Designing a nanobody against a Kitasatospora DUF1918 protein

The target is a DUF1918 domain-containing protein from Kitasatospora, and the binder is a nanobody with three binding loops, CDR1 to CDR3. All structures and binding effects here are computed predictions, not measurements. Numbering runs sequentially along each chain rather than by an antibody scheme.

Target sequence: MSTPPRFALGDRVRTRIHLTSADWHPEQPDIPAGSLGTIDHIHPSGTRYGVMLDASVDRLSASMDADEIEAAGEGR

Starting nanobody: QVQLQESGGGLVQPGGSLRLSCAASGRTRRRVDMGWFRQAPGKGREFVASISFSGRDTDYTDSVKGRFTISRDNAKNTMYLQMNNLKPEDTATYYCAREELYPDLPPGEIDYHWGQGTQVTVSS

Computed backbone of the complex, before any changes:
């Protein structure tokens, strides 16, 4: 039984954490917290996502937990 | 490329325990989800368990909940499956899986990189 997804495919999100090159992609720069991206994968559990980051130079999606992202454009 | 090597399989009596390991090597991104699948002879490969890169988010197929525990040690680039209270129906080849989120896939699809498999046999 999966948890209903918090985000849908195509949703715009911001990262809540800093992604280091060492963990994210050794040939790309760090991705700072607050970076924008688009949900392009939802894990069957509904609690993990693939995020196509706007800053990615090779268009790879980052695997992120639901608590590592937030909806883009959330007010202060 | 990434190489996945499973170990820890074997022959065990019902009720017994085994711990599987999956060591990942190669220069590749490390922020990936990983999991275990299994395949009995003549059947398709079925999902067993998955774990997020952070280790905080896990998922299990219903038939193993409460008996199997997935974990990972990112410093060692190794994932584990602790299997307790094993039953004959758990007999299968167990495969380590690395989830791949390539941009060329249709939205919502996941590709997998597979290990070689390790045999688990549970018999009286």
């Amino acid at each position: 039984m999966s948890t209903p997804p918090r985000f849908a495919l195509g949703d715009r999100v911001r990262t809540r954490i800093h992604l280091t090159s060492a963990d994210w992609h050794p040939e790309q720069p760090d991705i700072p917290a607050g970076s924008l991206g688009t949900i392009d994968h939802i894990h069957p559990s509904g609690t993990r996502y693939g995020v196509m980051l706007d800053a990615s130079v090779d268009r790879l999606s980052a695997s992120m937990d639901a608590d590592e992202i937030e909806a883009a454009g959330e007010g202060r | 490329q990434v190489q996945l090597q499973e170990s820890g399989g074997g022959l065990v009596q019902p009720g017994g325990s085994l711990r599987l390991s999956c060591a990942a090597s190669g220069r590749t991104r490390r922020r990936v989800d990983m999991g275990w699948f299994r395949q009995a002879p003549g059947k398709g490969r079925e999902f067993v368990a998955s774990i997020s890169f952070s280790g905080r988010d896990t998922d299990y197929t219903d038939s193993v909940k409460g008996r199997f525990t997935i974990s990972r040690d990112n410093a060692k680039n190794t994932m584990y499956l602790q299997m307790n209270n094993l039953k004959p129906e758990d007999t299968a080849t167990y495969y380590c899986a690395r989830e791949e989120l390539y941009p060329d896939l249709p939205p919502g699809e996941i590709d997998y990189h597979w290990g070689q498999g390790t045999q688990v046999t549970v018999s009286s």

The site mixes charged patches with a strand surface. Arginine-rich CDR1 meets the target's Leu19, Asp23 to Glu27, and Glu68. CDR2 faces target Arg48 and the acidic Asp65, Asp67 and Glu68, while CDR3 lies against target His41, His43 and Ser61. Each trial changes the incumbent, the best design so far. Residues belong to the nanobody unless identified as the target's.

1. How does predicted affinity respond to R30K+D33T? Result: It rises. In CDR1, Lys30 keeps the backbone hydrogen bond to target Asp23 and now also packs against it. Thr33 trades the aspartate's salt bridge with target Arg48 for a hydrogen bond and gives up a bond to target Ser63. The salt bridge appears dispensable, though neither change can be credited alone. Both carry forward.

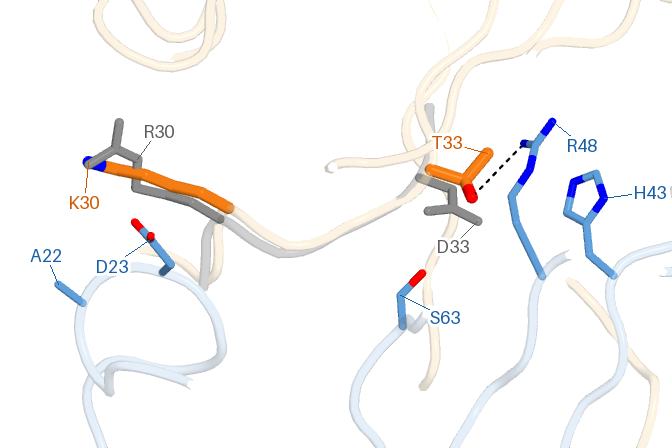
R30K and D33T near target Asp23, Arg48 and Ser63, with old side chains gray, new ones orange and target residues blue. The close-ups each come from a single predicted structure, whose polar contacts are dashed; the description keeps to bonds found in a majority of the models.

2. True or false: relative to the incumbent, R29Y+T33D would favor binding. Result: False; it is predicted to disfavor binding. Arg29 in CDR1 rests against target His25 and hydrogen-bonds to the backbone of target Ser61, a reach tyrosine may not reproduce. Asp33 restores the starting residue opposite target Arg48. The variant has no reliable bound arrangement, so its contacts cannot be read.

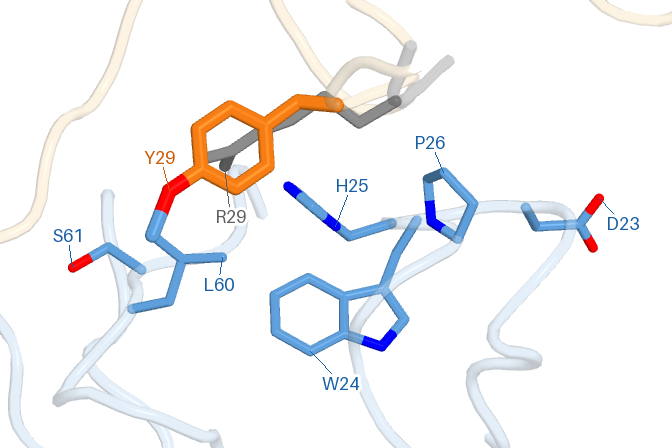
R29Y beside target His25 and Ser61.

3. Would R56K+G108F hurt how the nanobody sticks? Result: No, likely no real effect. In CDR2, Lys56 only grazes target Asp67, where arginine forms salt bridges with target Asp65, Asp67 and Glu68. In CDR3, Phe108 replaces a scarcely engaged glycine and packs against target Leu9 and Ile42. New hydrophobic contact may offset the lost charge pairing. The incumbent stays.

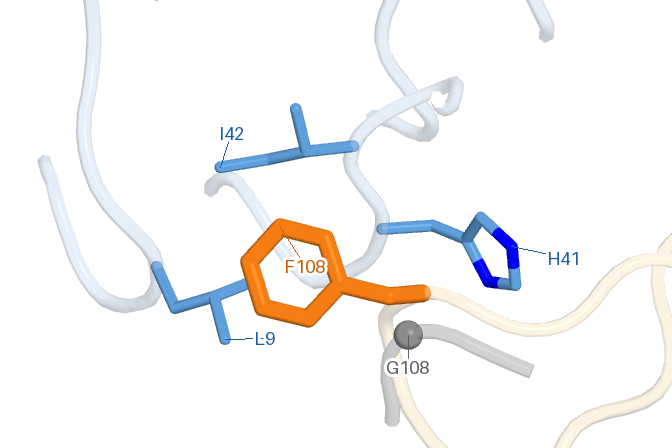
G108F with target Leu9, His41 and Ile42.

4. Is R29F+R56K worth making? Result: Probably not; binding is predicted to fall sharply. No dependable complex emerges. Phenylalanine's side chain cannot donate Arg29's hydrogen bond to target Ser61, and Lys56 now comes without the Phe108 that may have compensated for it. Either change could contribute.

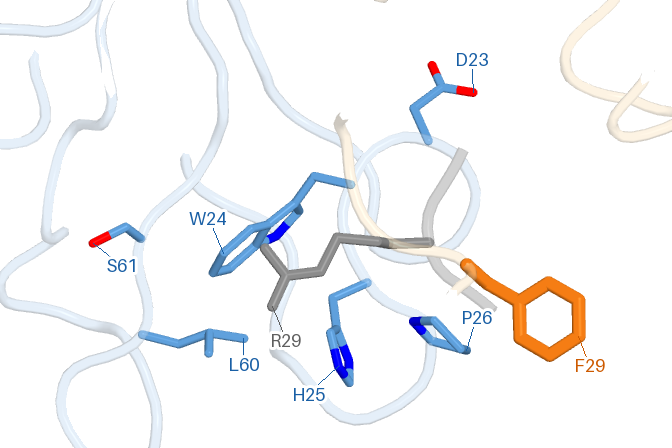
R29F near target Trp24, His25 and Ser61.

5. If we make S52R+D59Y, do we lose affinity? Result: Yes, predicted affinity falls steeply. Ser52 in CDR2 tucks against target Arg48 and hydrogen-bonds to target Asp65, while Asp59 only brushes target Ser45 and Arg48. Arginine at 52 could crowd that space and bring like charges together, and Tyr59 removes a nearby negative charge. The variant's placement is too uncertain to confirm this.

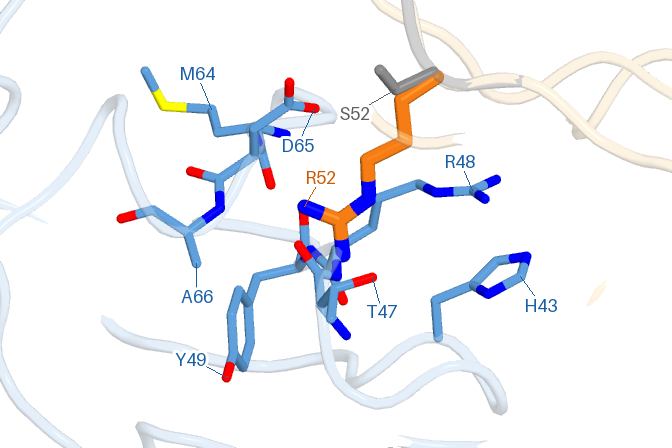
S52R overlaid on the earlier design's pose, near target Arg48 and Asp65.

6. What would you expect from S52D+R56Y? Result: Expect much weaker binding, with no trustworthy fit to the target. Asp52 would put a negative charge where serine bonds to target Asp65, and Tyr56 removes the positive charge serving that same acidic patch. Repulsion is a plausible explanation, though unconfirmed.

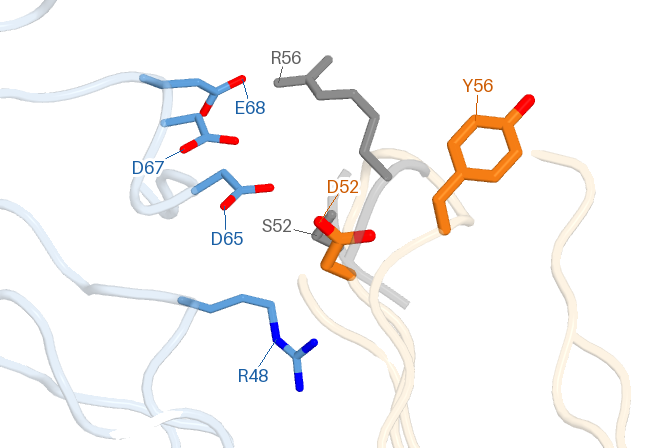
S52D and R56Y with target Arg48, Asp65, Asp67 and Glu68.

7. Describe the change in predicted affinity from S50N+D57Q. Result: It rises substantially. In CDR2, Asn50 preserves serine's hydrogen bond to target Arg48. Gln57 simply packs on target Thr47, giving up aspartate's hydrogen bond there and its salt bridge with target Arg48. That arginine now pairs with Asp59, and CDR1's backbone bonding shifts from target Asp23 to Trp24. Removing an acid near target Asp65 may ease repulsion, but the changes are not tested separately. Both join the incumbent.

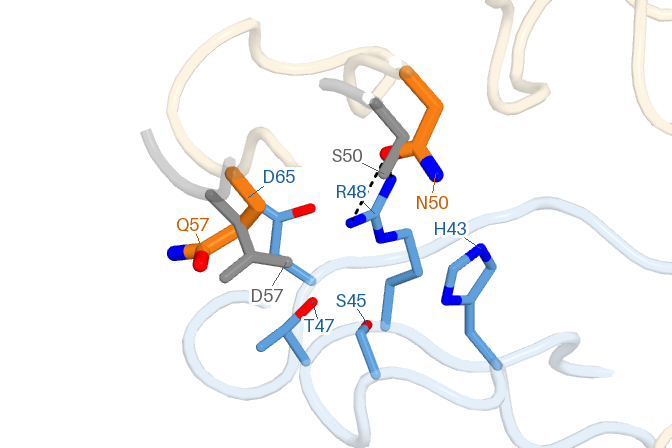
S50N and D57Q around target Thr47, Arg48 and Asp65.

8. True or false: N50L+D59M would improve on the incumbent. Result: False; it is predicted to disfavor binding strongly. Asn50 hydrogen-bonds to target Arg48 and Asp59 forms a salt bridge with it. Leucine and methionine can supply neither interaction, probably leaving that charge poorly satisfied. The nanobody finds no convincing position on the target.

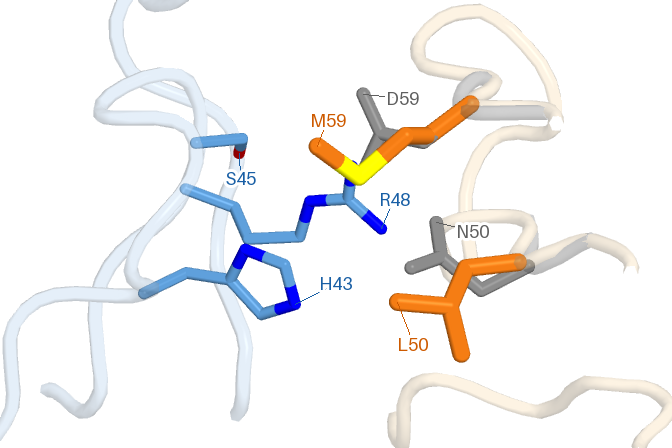
N50L and D59M overlaid on the earlier design's pose, near target His43, Ser45 and Arg48.

9. Would R27L+S52L weaken the nanobody's hold? Result: Yes, it is predicted to hurt badly. Arg27 in CDR1 packs on target Pro26 and Glu27 and forms a salt bridge with the latter, which leucine cannot do. Leu52 puts a bulky, nonpolar group where serine fits against target Arg48. Both are plausible costs, but no reliable complex is available to inspect.

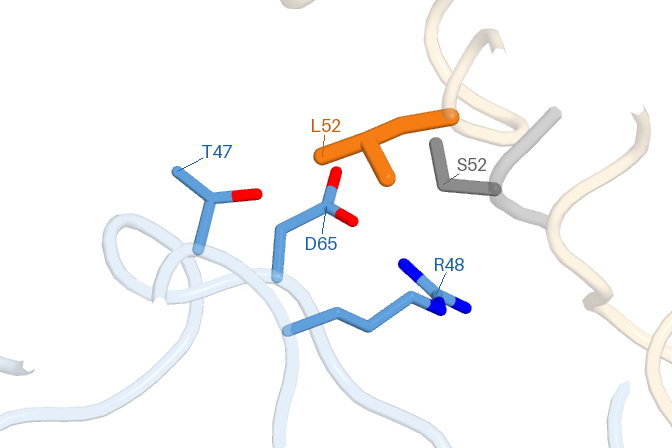
S52L beside target Thr47, Arg48 and Asp65.

10. Would R27I+E99T be worthwhile? Result: Probably not; a large drop in binding is predicted. Isoleucine cannot pair with target Glu27 as Arg27 does. In CDR3, threonine may be too short to keep Glu99's hydrogen bond to target His43. How the variant would sit is unresolved, so these remain inferences.

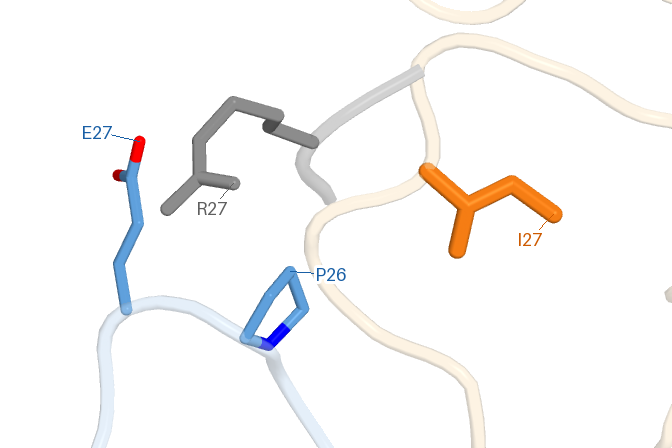
R27I overlaid on the earlier design's pose, beside target Pro26 and Glu27.

11. Does R29K+R31Y cost us affinity? Result: Yes, predicted affinity falls a long way, and no credible pose remains. Arg31 in CDR1 packs on target Leu19, Trp24 and Ala62, bonds to the backbone of target Ser63 and forms a salt bridge with target Glu68. Tyrosine could offer packing but not the charge. Lys29 keeps its charge but may miss arginine's bond to target Ser61.

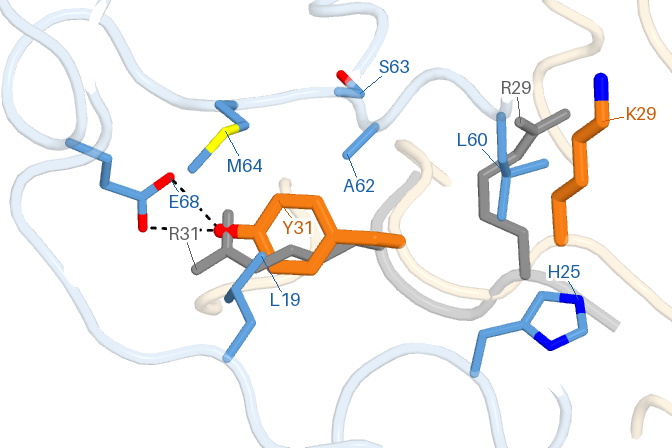
R29K and R31Y with target Leu19, His25, Ser63 and Glu68.

12. What should we expect if T33E+Q57I is applied? Result: Expect far weaker binding. Glu33 upgrades threonine's hydrogen bond with target Arg48 to a salt bridge, while Ile57 packs on target Arg48 and Asp65 instead of Thr47. CDR1's backbone bonding slips from target Trp24 back to Asp23. Nonpolar isoleucine may sit poorly against charged groups, and an extra salt bridge does not guarantee a gain.

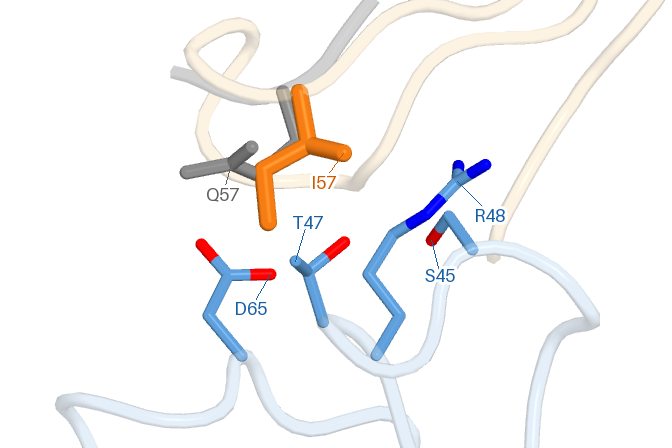
Q57I among target Thr47, Arg48 and Asp65.

13. What happens to predicted affinity with R27Q+S52G? Result: It falls heavily. Gln27 makes no lasting contact, losing arginine's hold on target Pro26 and Glu27. Gly52 barely reaches target Arg48 and Asp65, and CDR1 again reverts toward target Asp23. Polarity alone seems insufficient at 27, and smallness alone at 52, though the two effects cannot be separated.

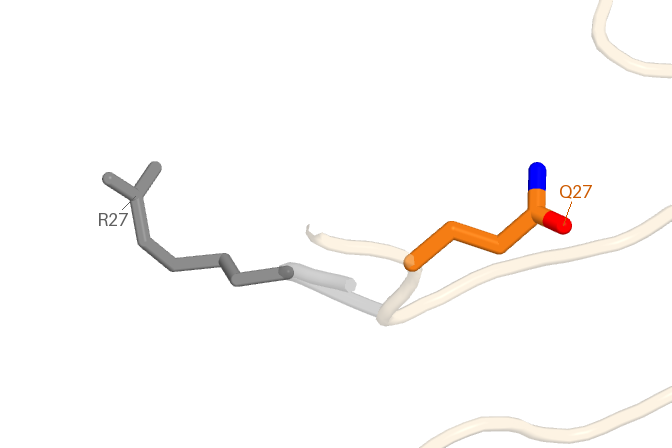
R27Q with the old binder overlaid on the new pose, where no target residue is close enough to be drawn.

14. True or false: R29Y+L101V would favor binding. Result: False; weaker binding is predicted. Tyr29 still packs on target His25 but lacks the hydrogen bond to target Ser61. In CDR3, Leu101 lies across target His41, Gly50 and Ser61 to Ser63, a surface that the shorter valine only skims. Both positions seem to need their original reach.

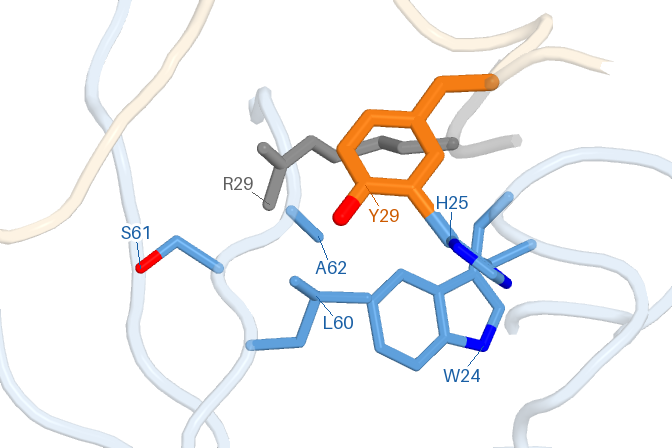
R29Y near target Trp24, His25 and Ser61.

15. Would F53P+D111S hurt binding? Result: No, it should help. In CDR2, Phe53 leans on target Asp23, whereas Pro53 packs against target Arg48, Ser63 and Met64. Lys30 gains packing on target Trp24, Arg31 on target Asp23 and Val32 on target Ser63, although Arg31 loses backbone bonds. The compact ring may let the loops settle closer. Position 111 in CDR3 has no steady contact before or after, but an indirect effect from removing its charge is possible. Both changes carry forward.

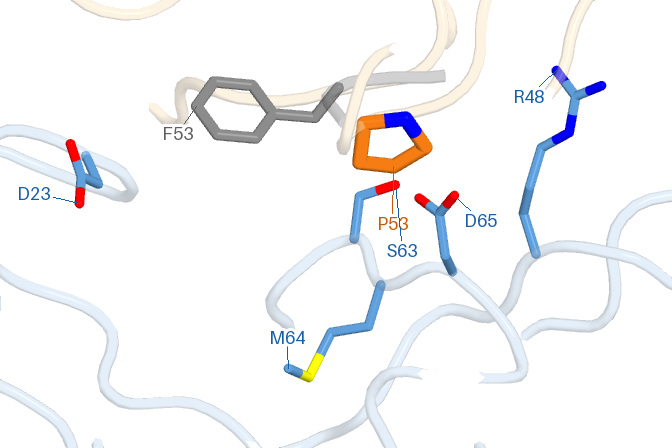
F53P with target Asp23, Arg48, Ser63 and Met64.

16. Is K30L+R56N worth adopting? Result: Probably not; binding is predicted to fall. Leu30 loses lysine's packing and backbone bond with target Trp24, although Arg29 picks up packing there. Asn56 only brushes target Asp65, abandoning the salt bridges to target Asp67 and Glu68. Removing positive charge likely suits this acidic surface poorly.

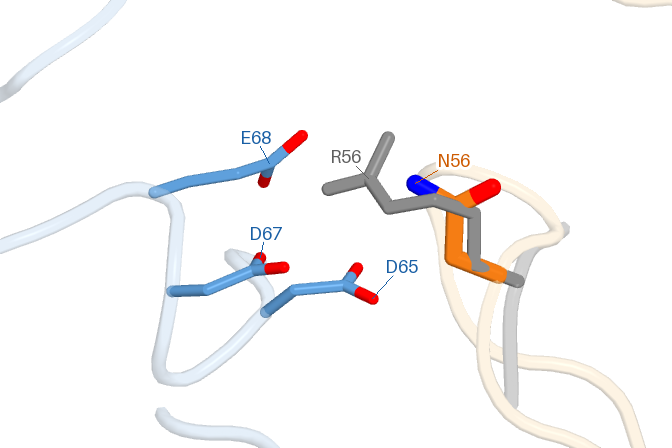
R56N facing target Asp65, Asp67 and Glu68.

The best design overall comes from trial 15. It carries R30K+D33T+S50N+F53P+D57Q+D111S, has a confidently modelled interface and is predicted to bind far better than the start.

Final nanobody: QVQLQESGGGLVQPGGSLRLSCAASGRTRKRVTMGWFRQAPGKGREFVANISPSGRQTDYTDSVKGRFTISRDNAKNTMYLQMNNLKPEDTATYYCAREELYPDLPPGEISYHWGQGTQVTVSS

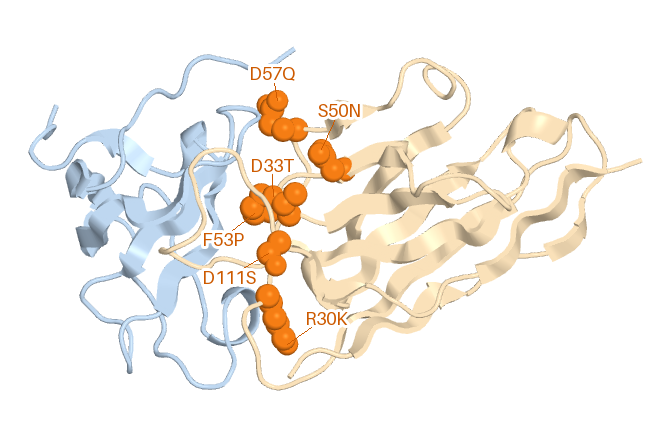
The final complex, with the target pale blue, the nanobody pale orange and side chains that differ from the start as orange spheres.

So what does this target want? Since every trial pairs changes, preferences at single positions are inferences. The predictions favor long, positive side chains along the acidic patches and neighboring backbone: Arg27 for target Glu27, Arg29 for target Ser61, Lys30 against target Trp24, Arg31 for target Glu68, and Arg56 for target Asp67 and Glu68.

Around target Arg48, they favor Asn50 as a hydrogen-bond partner, Asp59 as the countercharge, small polar Ser52 and compact Pro53, with Ser52 and Ser54 bonding to target Asp65. Neutral, polar residues suit 33 and 57, although neither holds a steady contact in the final model. In CDR3, Glu99 bonds to target His43, Leu101 packs on target His41 and Ser63, and Ile110 on target His43 and Pro44.

The predictions argue against replacing the CDR1 arginines, removing the charge at 56, changing Ser52 or shortening Leu101. They also discourage putting nonpolar side chains at 50, 57 and 59, or adding acids around target Arg48 merely to gain a salt bridge.